The starting design is a 116-residue nanobody modelled against a small secreted protein from the fungus Cytospora.

Target: MHYNYTILTILLCLTARTVAAPQNLTESDINGNAQAHLDLDAPAQDMTAREHKWKIRCMRRTCNHRDTECEWFFYIDTGHHDRHPTECHFFVSGHSASRTDTQGHRCGHFTVSSGWSGQFGHGQGFTVLSVVDHVNNLIAWPGYTDKQLEACETVYPDLEFPVSCLPGT

Starting nanobody: QVQLVESGGGLVQPGGRLRLSCAASGFTFRSYLLQWYRQSPGTERELVAAIFPDGGRTDYGDSVKGRFTISRDNAKTTVYLEMNSLKPEDTATYYCSARGARLQYWGRGTQVTVSS

All structures here are predicted, and every verdict on binding is computed from them rather than measured. Numbering runs sequentially along each chain.

The nanobody uses all three binding loops. CDR1 lies against the target's Trp141 and Ser164, CDR2 reaches its Phe126, Gly143 and Phe161, and CDR3 sets Ala101 beside its Ser114. Framework residues Tyr37 and Leu47 meet the target's loop around Gln119. Each candidate is built from the best design so far, the reference, and swaps are always in the nanobody.

## Candidate 1: positions 27, 29, 31 and 52

Phenylalanine 27 goes to histidine, phenylalanine 29 to arginine, and serine 31 and phenylalanine 52 both to glutamine. Phe27's backbone hydrogen-bonds to the target's Asp39, and Phe29 has no lasting contact. Ser31 meets the target's Trp141 and Ser164, and Phe52 its Phe126 and Gly143. Would dropping this candidate mean missing a better binder?

No, predicted binding declines sharply, with no reliable placement on the target. Losing three aromatic rings may cost both interface packing and loop support.

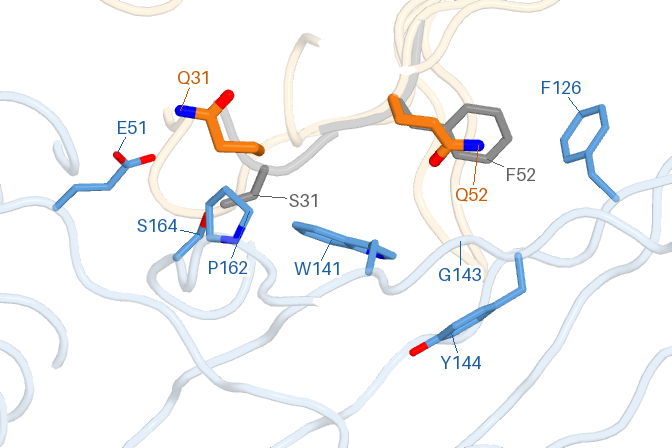
Phe52 and Ser31 to glutamine, overlaid on the reference pose near target Phe126 and Trp141, with old side chains gray, new ones orange and target residues blue. Only one of the repeated predictions is pictured each time, with dashes for its possible hydrogen bonds; only those that persist from model to model count as bonds in the text.

## Candidate 2: positions 27, 28, 54 and 57

Phenylalanine 27 goes to serine, threonine 28 to valine, aspartate 54 to glutamine and arginine 57 to glycine. The first three touch the target's Asp39, Ser164 and Phe161 respectively, while Arg57 hydrogen-bonds to its Gly143 backbone and Gln148. Does the association become less stable?

Yes, much less in the prediction, and the pose becomes uncertain. Glycine cannot replace arginine's hydrogen bonds, though any of the four swaps could contribute.

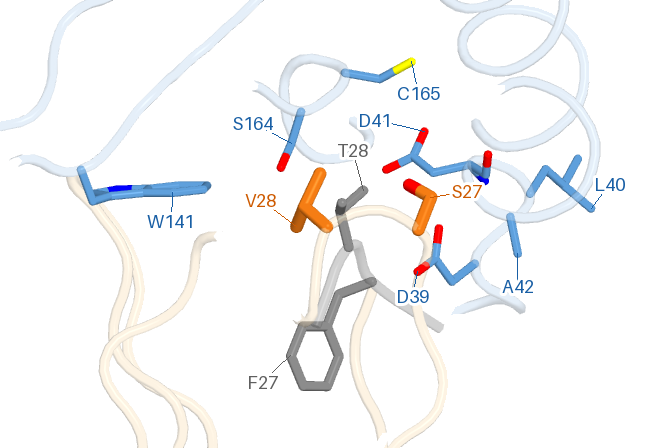
Thr28 to valine and Phe27 to serine, overlaid near target Asp39 and Ser164.

## Candidate 3: positions 31 and 32

Both of these residues lean on the target's Trp141. Following serine 31 to glutamate and tyrosine 32 to glutamine, how does the nanobody compare?

It is predicted to bind far worse and finds no clear pose. Flexible polar chains probably cover a tryptophan ring poorly.

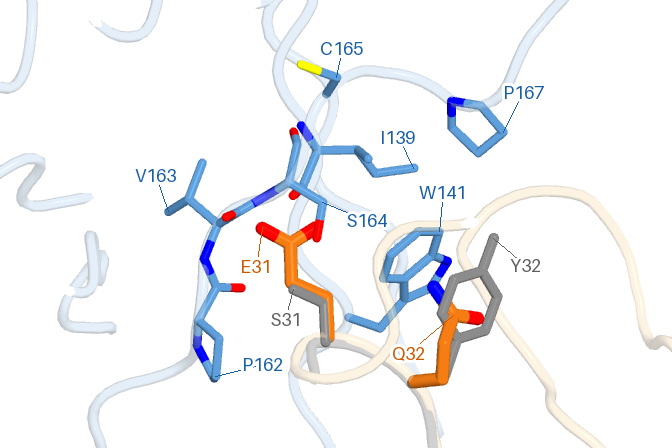
Ser31 to glutamate and Tyr32 to glutamine, overlaid near target Trp141.

## Candidate 4: positions 32 and 52

Tyrosine 32 to phenylalanine removes a hydroxyl beside the target's Trp141, and phenylalanine 52 to tyrosine adds one near its Phe126 and Gly143. Is this a stronger or a weaker candidate?

Much weaker, the prediction suggests, with no dependable pose. The added hydroxyl may lack a partner, but the swaps cannot be separated here.

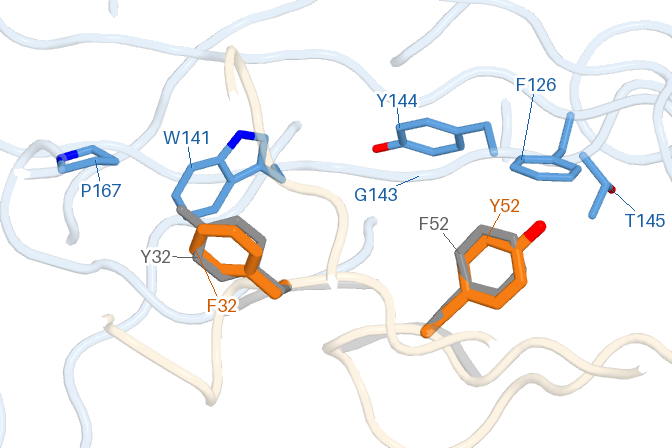
Phe52 to tyrosine and Tyr32 to phenylalanine, overlaid near target Phe126 and Trp141.

## Candidate 5: positions 32 and 101

Tyrosine 32, on the target's Trp141, goes to histidine. Alanine 101, nestled against its Ser114, Leu129 and Ser130, goes to tyrosine. Would this disrupt binding?

Yes, modelled binding is badly disrupted and the pose is unresolved. A ring may not fit where a methyl group sits.

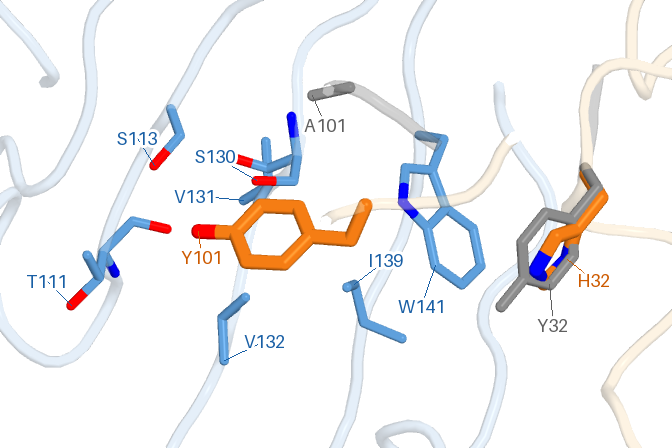
Ala101 to tyrosine and Tyr32 to histidine, overlaid near target Ser130 and Trp141.

## Candidate 6: positions 31 and 105

Serine 31, which hydrogen-bonds to the target's Ser164, goes to asparagine. Tyrosine 105, with no lasting target contact, goes to glutamine. Is this an upgrade?

No, it is a large predicted downgrade without a trustworthy pose. An amide may not reproduce serine's short hydrogen bond.

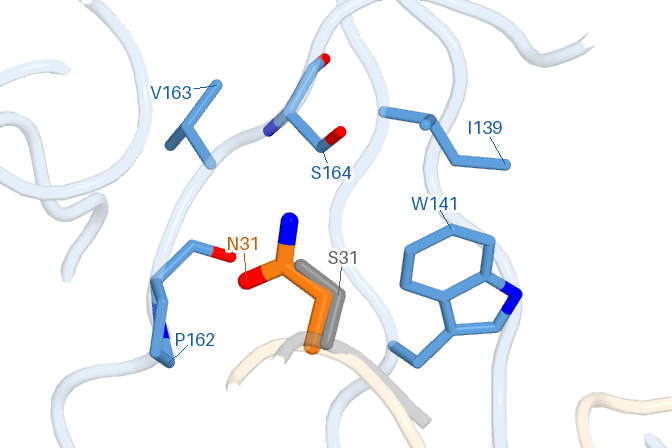
Ser31 to asparagine near target Trp141 and Ser164.

## Candidate 7: positions 26 and 57

Glycine 26, grazing the target's Asp39, goes to arginine. Arginine 57, bonded to its Gly143 and Gln148, goes to phenylalanine. Would discarding this one cost us a better binder?

No, expected binding falls steeply and no convincing pose emerges. Phenylalanine's side chain donates no hydrogen bonds, and replacing glycine may strain CDR1.

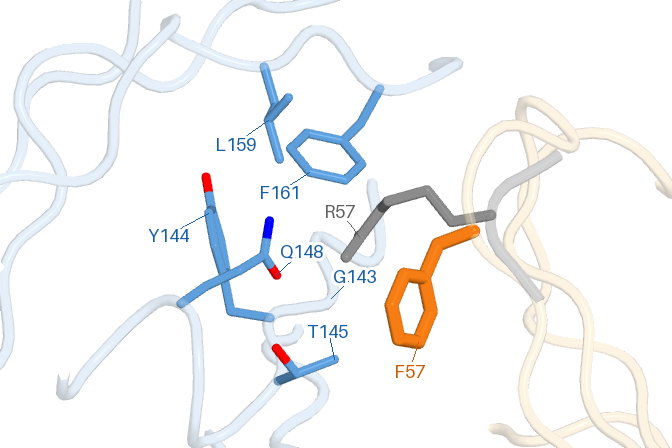
Arg57 to phenylalanine, overlaid near target Gly143 and Gln148.

## Candidate 8: positions 33 and 52

Both residues rest against the target's Phe126. Do leucine 33 to tyrosine and phenylalanine 52 to tryptophan destabilize the association?

Yes, computed stability drops greatly, leaving the placement uncertain. Enlarging both together may crowd their shared patch.

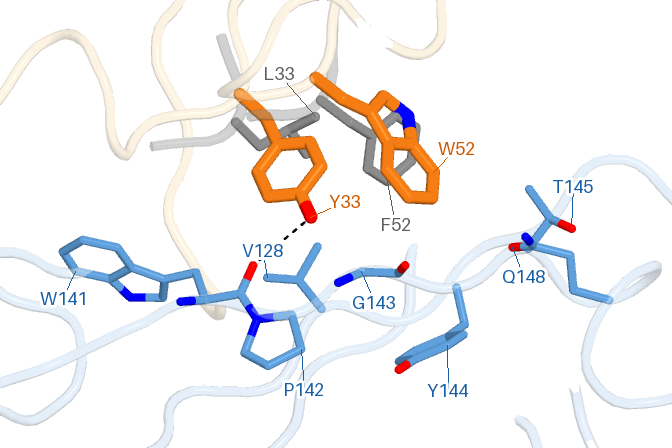
Phe52 to tryptophan and Leu33 to tyrosine near target Val128 and Trp141.

## Candidate 9: positions 31 and 53

Serine 31, beside the target's Trp141 and Ser164, goes to threonine. Proline 53, against its Pro162, goes to asparagine. How does binding compare with the reference?

It is predicted to be better, and both swaps carry forward. The pose shifts. Thr31 contacts the target's Trp141, Pro162, Val163 and Ser164, though serine's hydrogen bond is gone. Asn53 keeps the Pro162 contact and hydrogen-bonds to the Trp141 backbone. Threonine's methyl plausibly fills a small gap while asparagine adds a polar anchor, so either could be responsible.

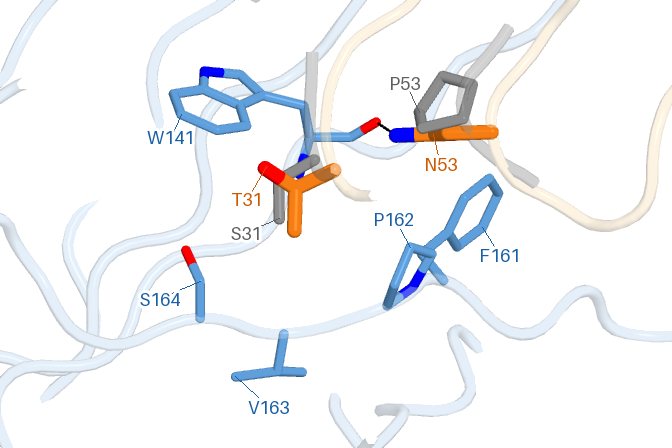
Ser31 to threonine and Pro53 to asparagine near target Trp141 and Pro162.

## Candidate 10: positions 59, 100, 102 and 105

Aspartate 59 goes to serine, glycine 100 to arginine, arginine 102 to methionine and tyrosine 105 to histidine. Asp59 touches the target's Phe120 and now bonds to its Gln124. Gly100 skims the target's Val128 and Trp141, Arg102 meets its Ser114, and Tyr105 has no regular partner. Stronger or weaker?

Far weaker by prediction, with no settled pose. Arginine may be too bulky at 100, although four swaps obscure the cause.

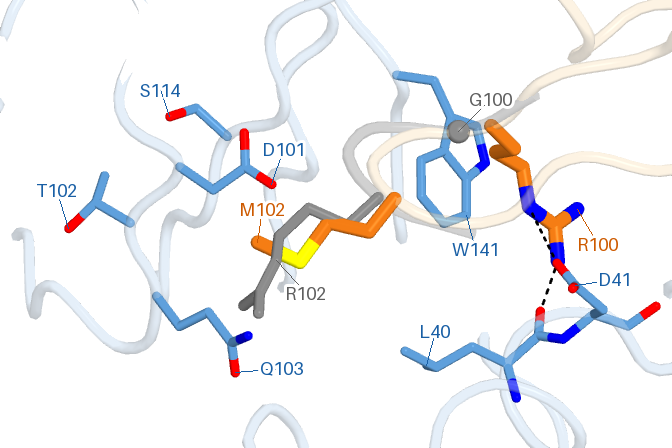
Arg102 to methionine and Gly100 to arginine near target Ser114 and Trp141.

## Candidate 11: positions 31 and 101

Threonine 31 sits between the target's Trp141 and its 162–164 strand, and alanine 101 against its Ser114 and 128–130 strand. Would threonine 31 to tryptophan and alanine 101 to leucine disrupt binding?

Yes, severely in the model, which yields no credible pose. Both swaps likely overfill snug spaces.

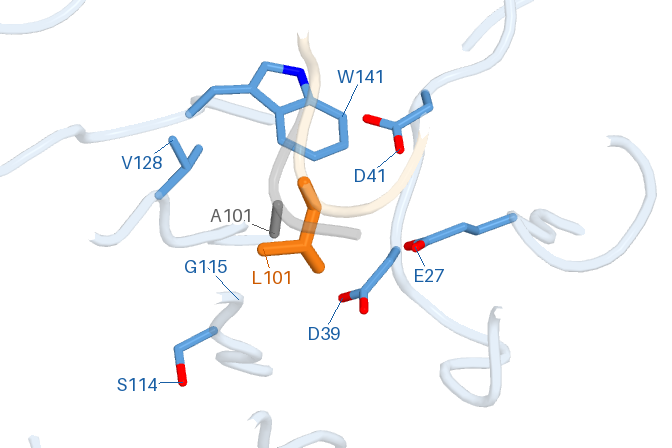
Ala101 to leucine near target Ser114 and Val128.

## Candidate 12: positions 57 and 99

Arginine 57, still bonded to the target's Gly143 and Gln148, goes to proline. Arginine 99, lightly brushing its Trp116, Phe126 and their neighbours, goes to lysine. Is this an upgrade?

No, it is a steep computed downgrade with an indeterminate pose. Proline cannot supply those bonds and may distort CDR2.

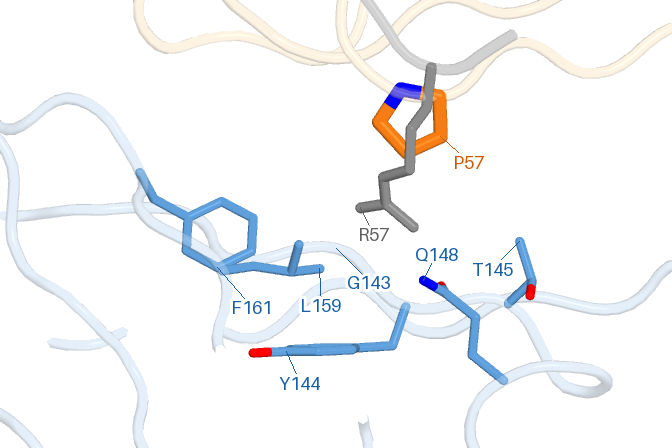
Arg57 to proline, overlaid near target Gly143 and Gln148.

## Candidate 13: positions 28 and 54

Threonine 28, on the target's Ser164, goes to leucine, and aspartate 54, on its Phe161, goes to histidine. Would skipping this candidate mean missing a better binder?

No, predicted binding declines heavily and the placement is unreliable. Both replacements are larger, but the contacts offer no clear explanation.

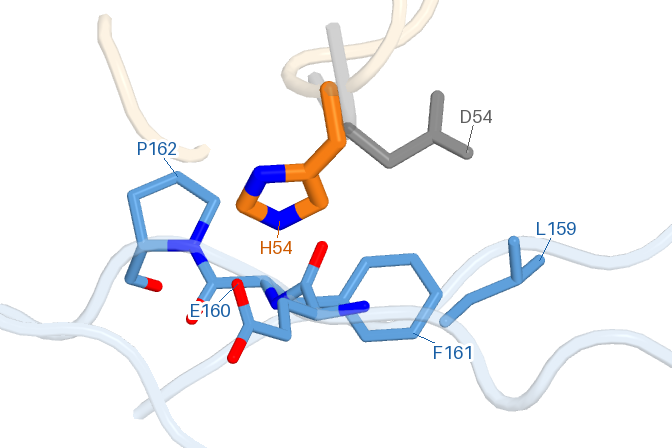
Asp54 to histidine, overlaid near target Phe161.

## Candidate 14: positions 27 and 102

Phenylalanine 27, now without a lasting target contact, goes to glutamate. Arginine 102, against the target's Ser114, goes to lysine. Does the association become less stable?

No, it is predicted to be more stable, and this becomes the reference. Glu27 only grazes the target's Cys165, while Lys102 lies against its Asp101 and hydrogen-bonds to its Gln103. A slimmer positive side chain may suit this polar, partly acidic patch, though lysine is not tested alone.

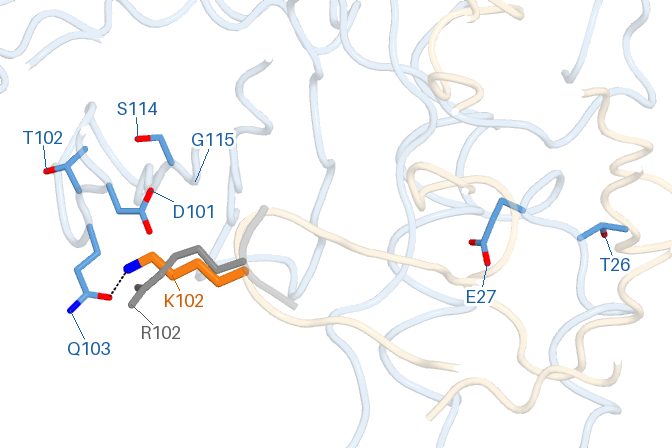
Arg102 to lysine near target Asp101, Gln103 and Ser114.

## Candidate 15: positions 27, 32, 52 and 105

Glutamate 27 goes back to phenylalanine, tyrosine 32 to phenylalanine, phenylalanine 52 to tryptophan and tyrosine 105 to leucine. Glu27 brushes the target's Cys165, Tyr32 covers its Trp141, and Phe52 meets its Phe126, Gly143 and Thr145. Tyr105 has no persistent contact. How does the nanobody compare?

It is modelled to bind better, and all four swaps are kept. Phe32 stays on the target's Trp141, and Trp52 trades its Thr145 for its Val128. Phe27 and Leu105 make no lasting contact. Elsewhere, Arg99 settles against the target's Phe126 and Lys102 bonds to its Thr102 backbone, while Asp59 loses its bond to the target's Gln124.

The larger ring may cover the hydrophobic patch more fully. Phe32 and Trp52 also appear in candidates 4 and 8 respectively, so their value seems to depend on the surrounding residues.

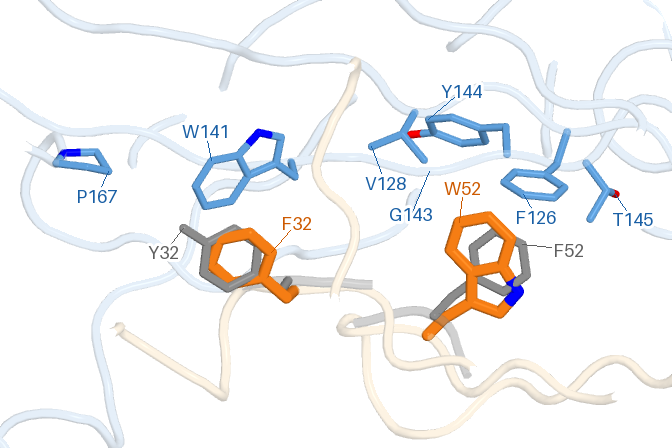
Phe52 to tryptophan and Tyr32 to phenylalanine near target Phe126, Val128 and Trp141.

## Candidate 16: positions 54 and 57

Aspartate 54, against the target's Phe161, goes to glycine. Arginine 57, bonded to its Gly143 and Gln148, goes to valine. Is the result stronger or weaker?

Much weaker, according to the prediction. Gly54 just skims the target's Glu160 and Phe161, and Val57 has no lasting contact. Trp52 loses the target's Val128, although Asp59 regains its bond to the target's Gln124. Shortening both side chains seems to loosen CDR2's hold.

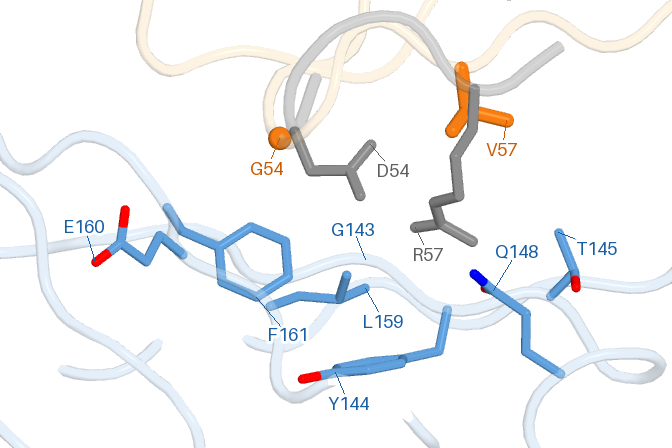
Arg57 to valine and Asp54 to glycine near target Gln148 and Phe161.

## Candidate 17: positions 53 and 101

Asparagine 53, bonded to the target's Trp141 backbone, goes to threonine. Alanine 101, tucked against its Ser114 and 128–130 strand, goes to leucine. Would this disrupt binding?

Yes, predicted binding suffers greatly and no firm pose remains. Threonine may fall short of the backbone, and leucine may again be too large.

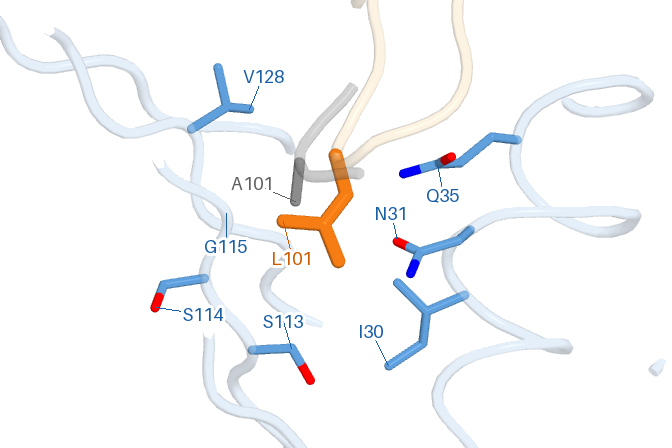
Ala101 to leucine near target Ser114 and Val128.

## What this target wants

Candidate 15 is the best overall, with a confidently modelled interface and far better predicted binding than the start. It carries Thr31, Phe32, Trp52, Asn53, Lys102 and Leu105.

Final nanobody: QVQLVESGGGLVQPGGRLRLSCAASGFTFRTFLLQWYRQSPGTERELVAAIWNDGGRTDYGDSVKGRFTISRDNAKTTVYLEMNSLKPEDTATYYCSARGAKLQLWGRGTQVTVSS

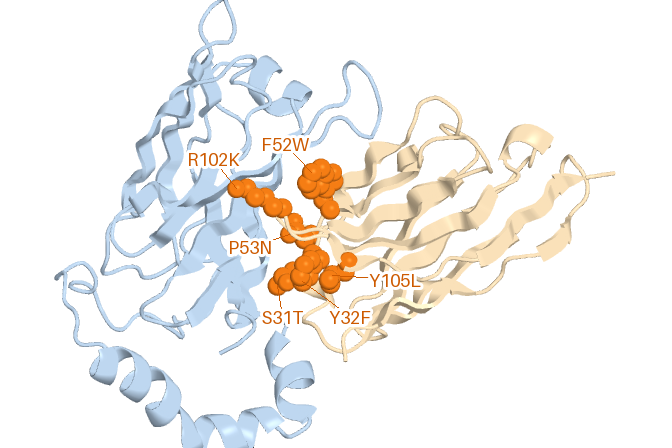
The final complex, with the target pale blue, the nanobody pale orange and side chains that differ from the start as orange spheres.

The predictions favor covering the target's Trp141 with a compact threonine at 31 and an aromatic ring at 32, and its Phe126 and Val128 patch with tryptophan at 52, supported by Leu33. Framework residues Tyr37 and Leu47 hold the target's Gln119 loop throughout the change from start to finish.

Around that core, they favor hydrogen-bonding side chains: Asn53 for the target's Trp141 backbone, Arg57 for its Gly143 and Gln148, and Lys102 for its 101–103 stretch.

They disfavor enlarging Ala101, going beyond threonine's size at 31, and replacing Arg57 or Asp54. Every candidate that does so is predicted to bind far worse, though swaps always come in groups, so these patterns do not prove any single residue's role.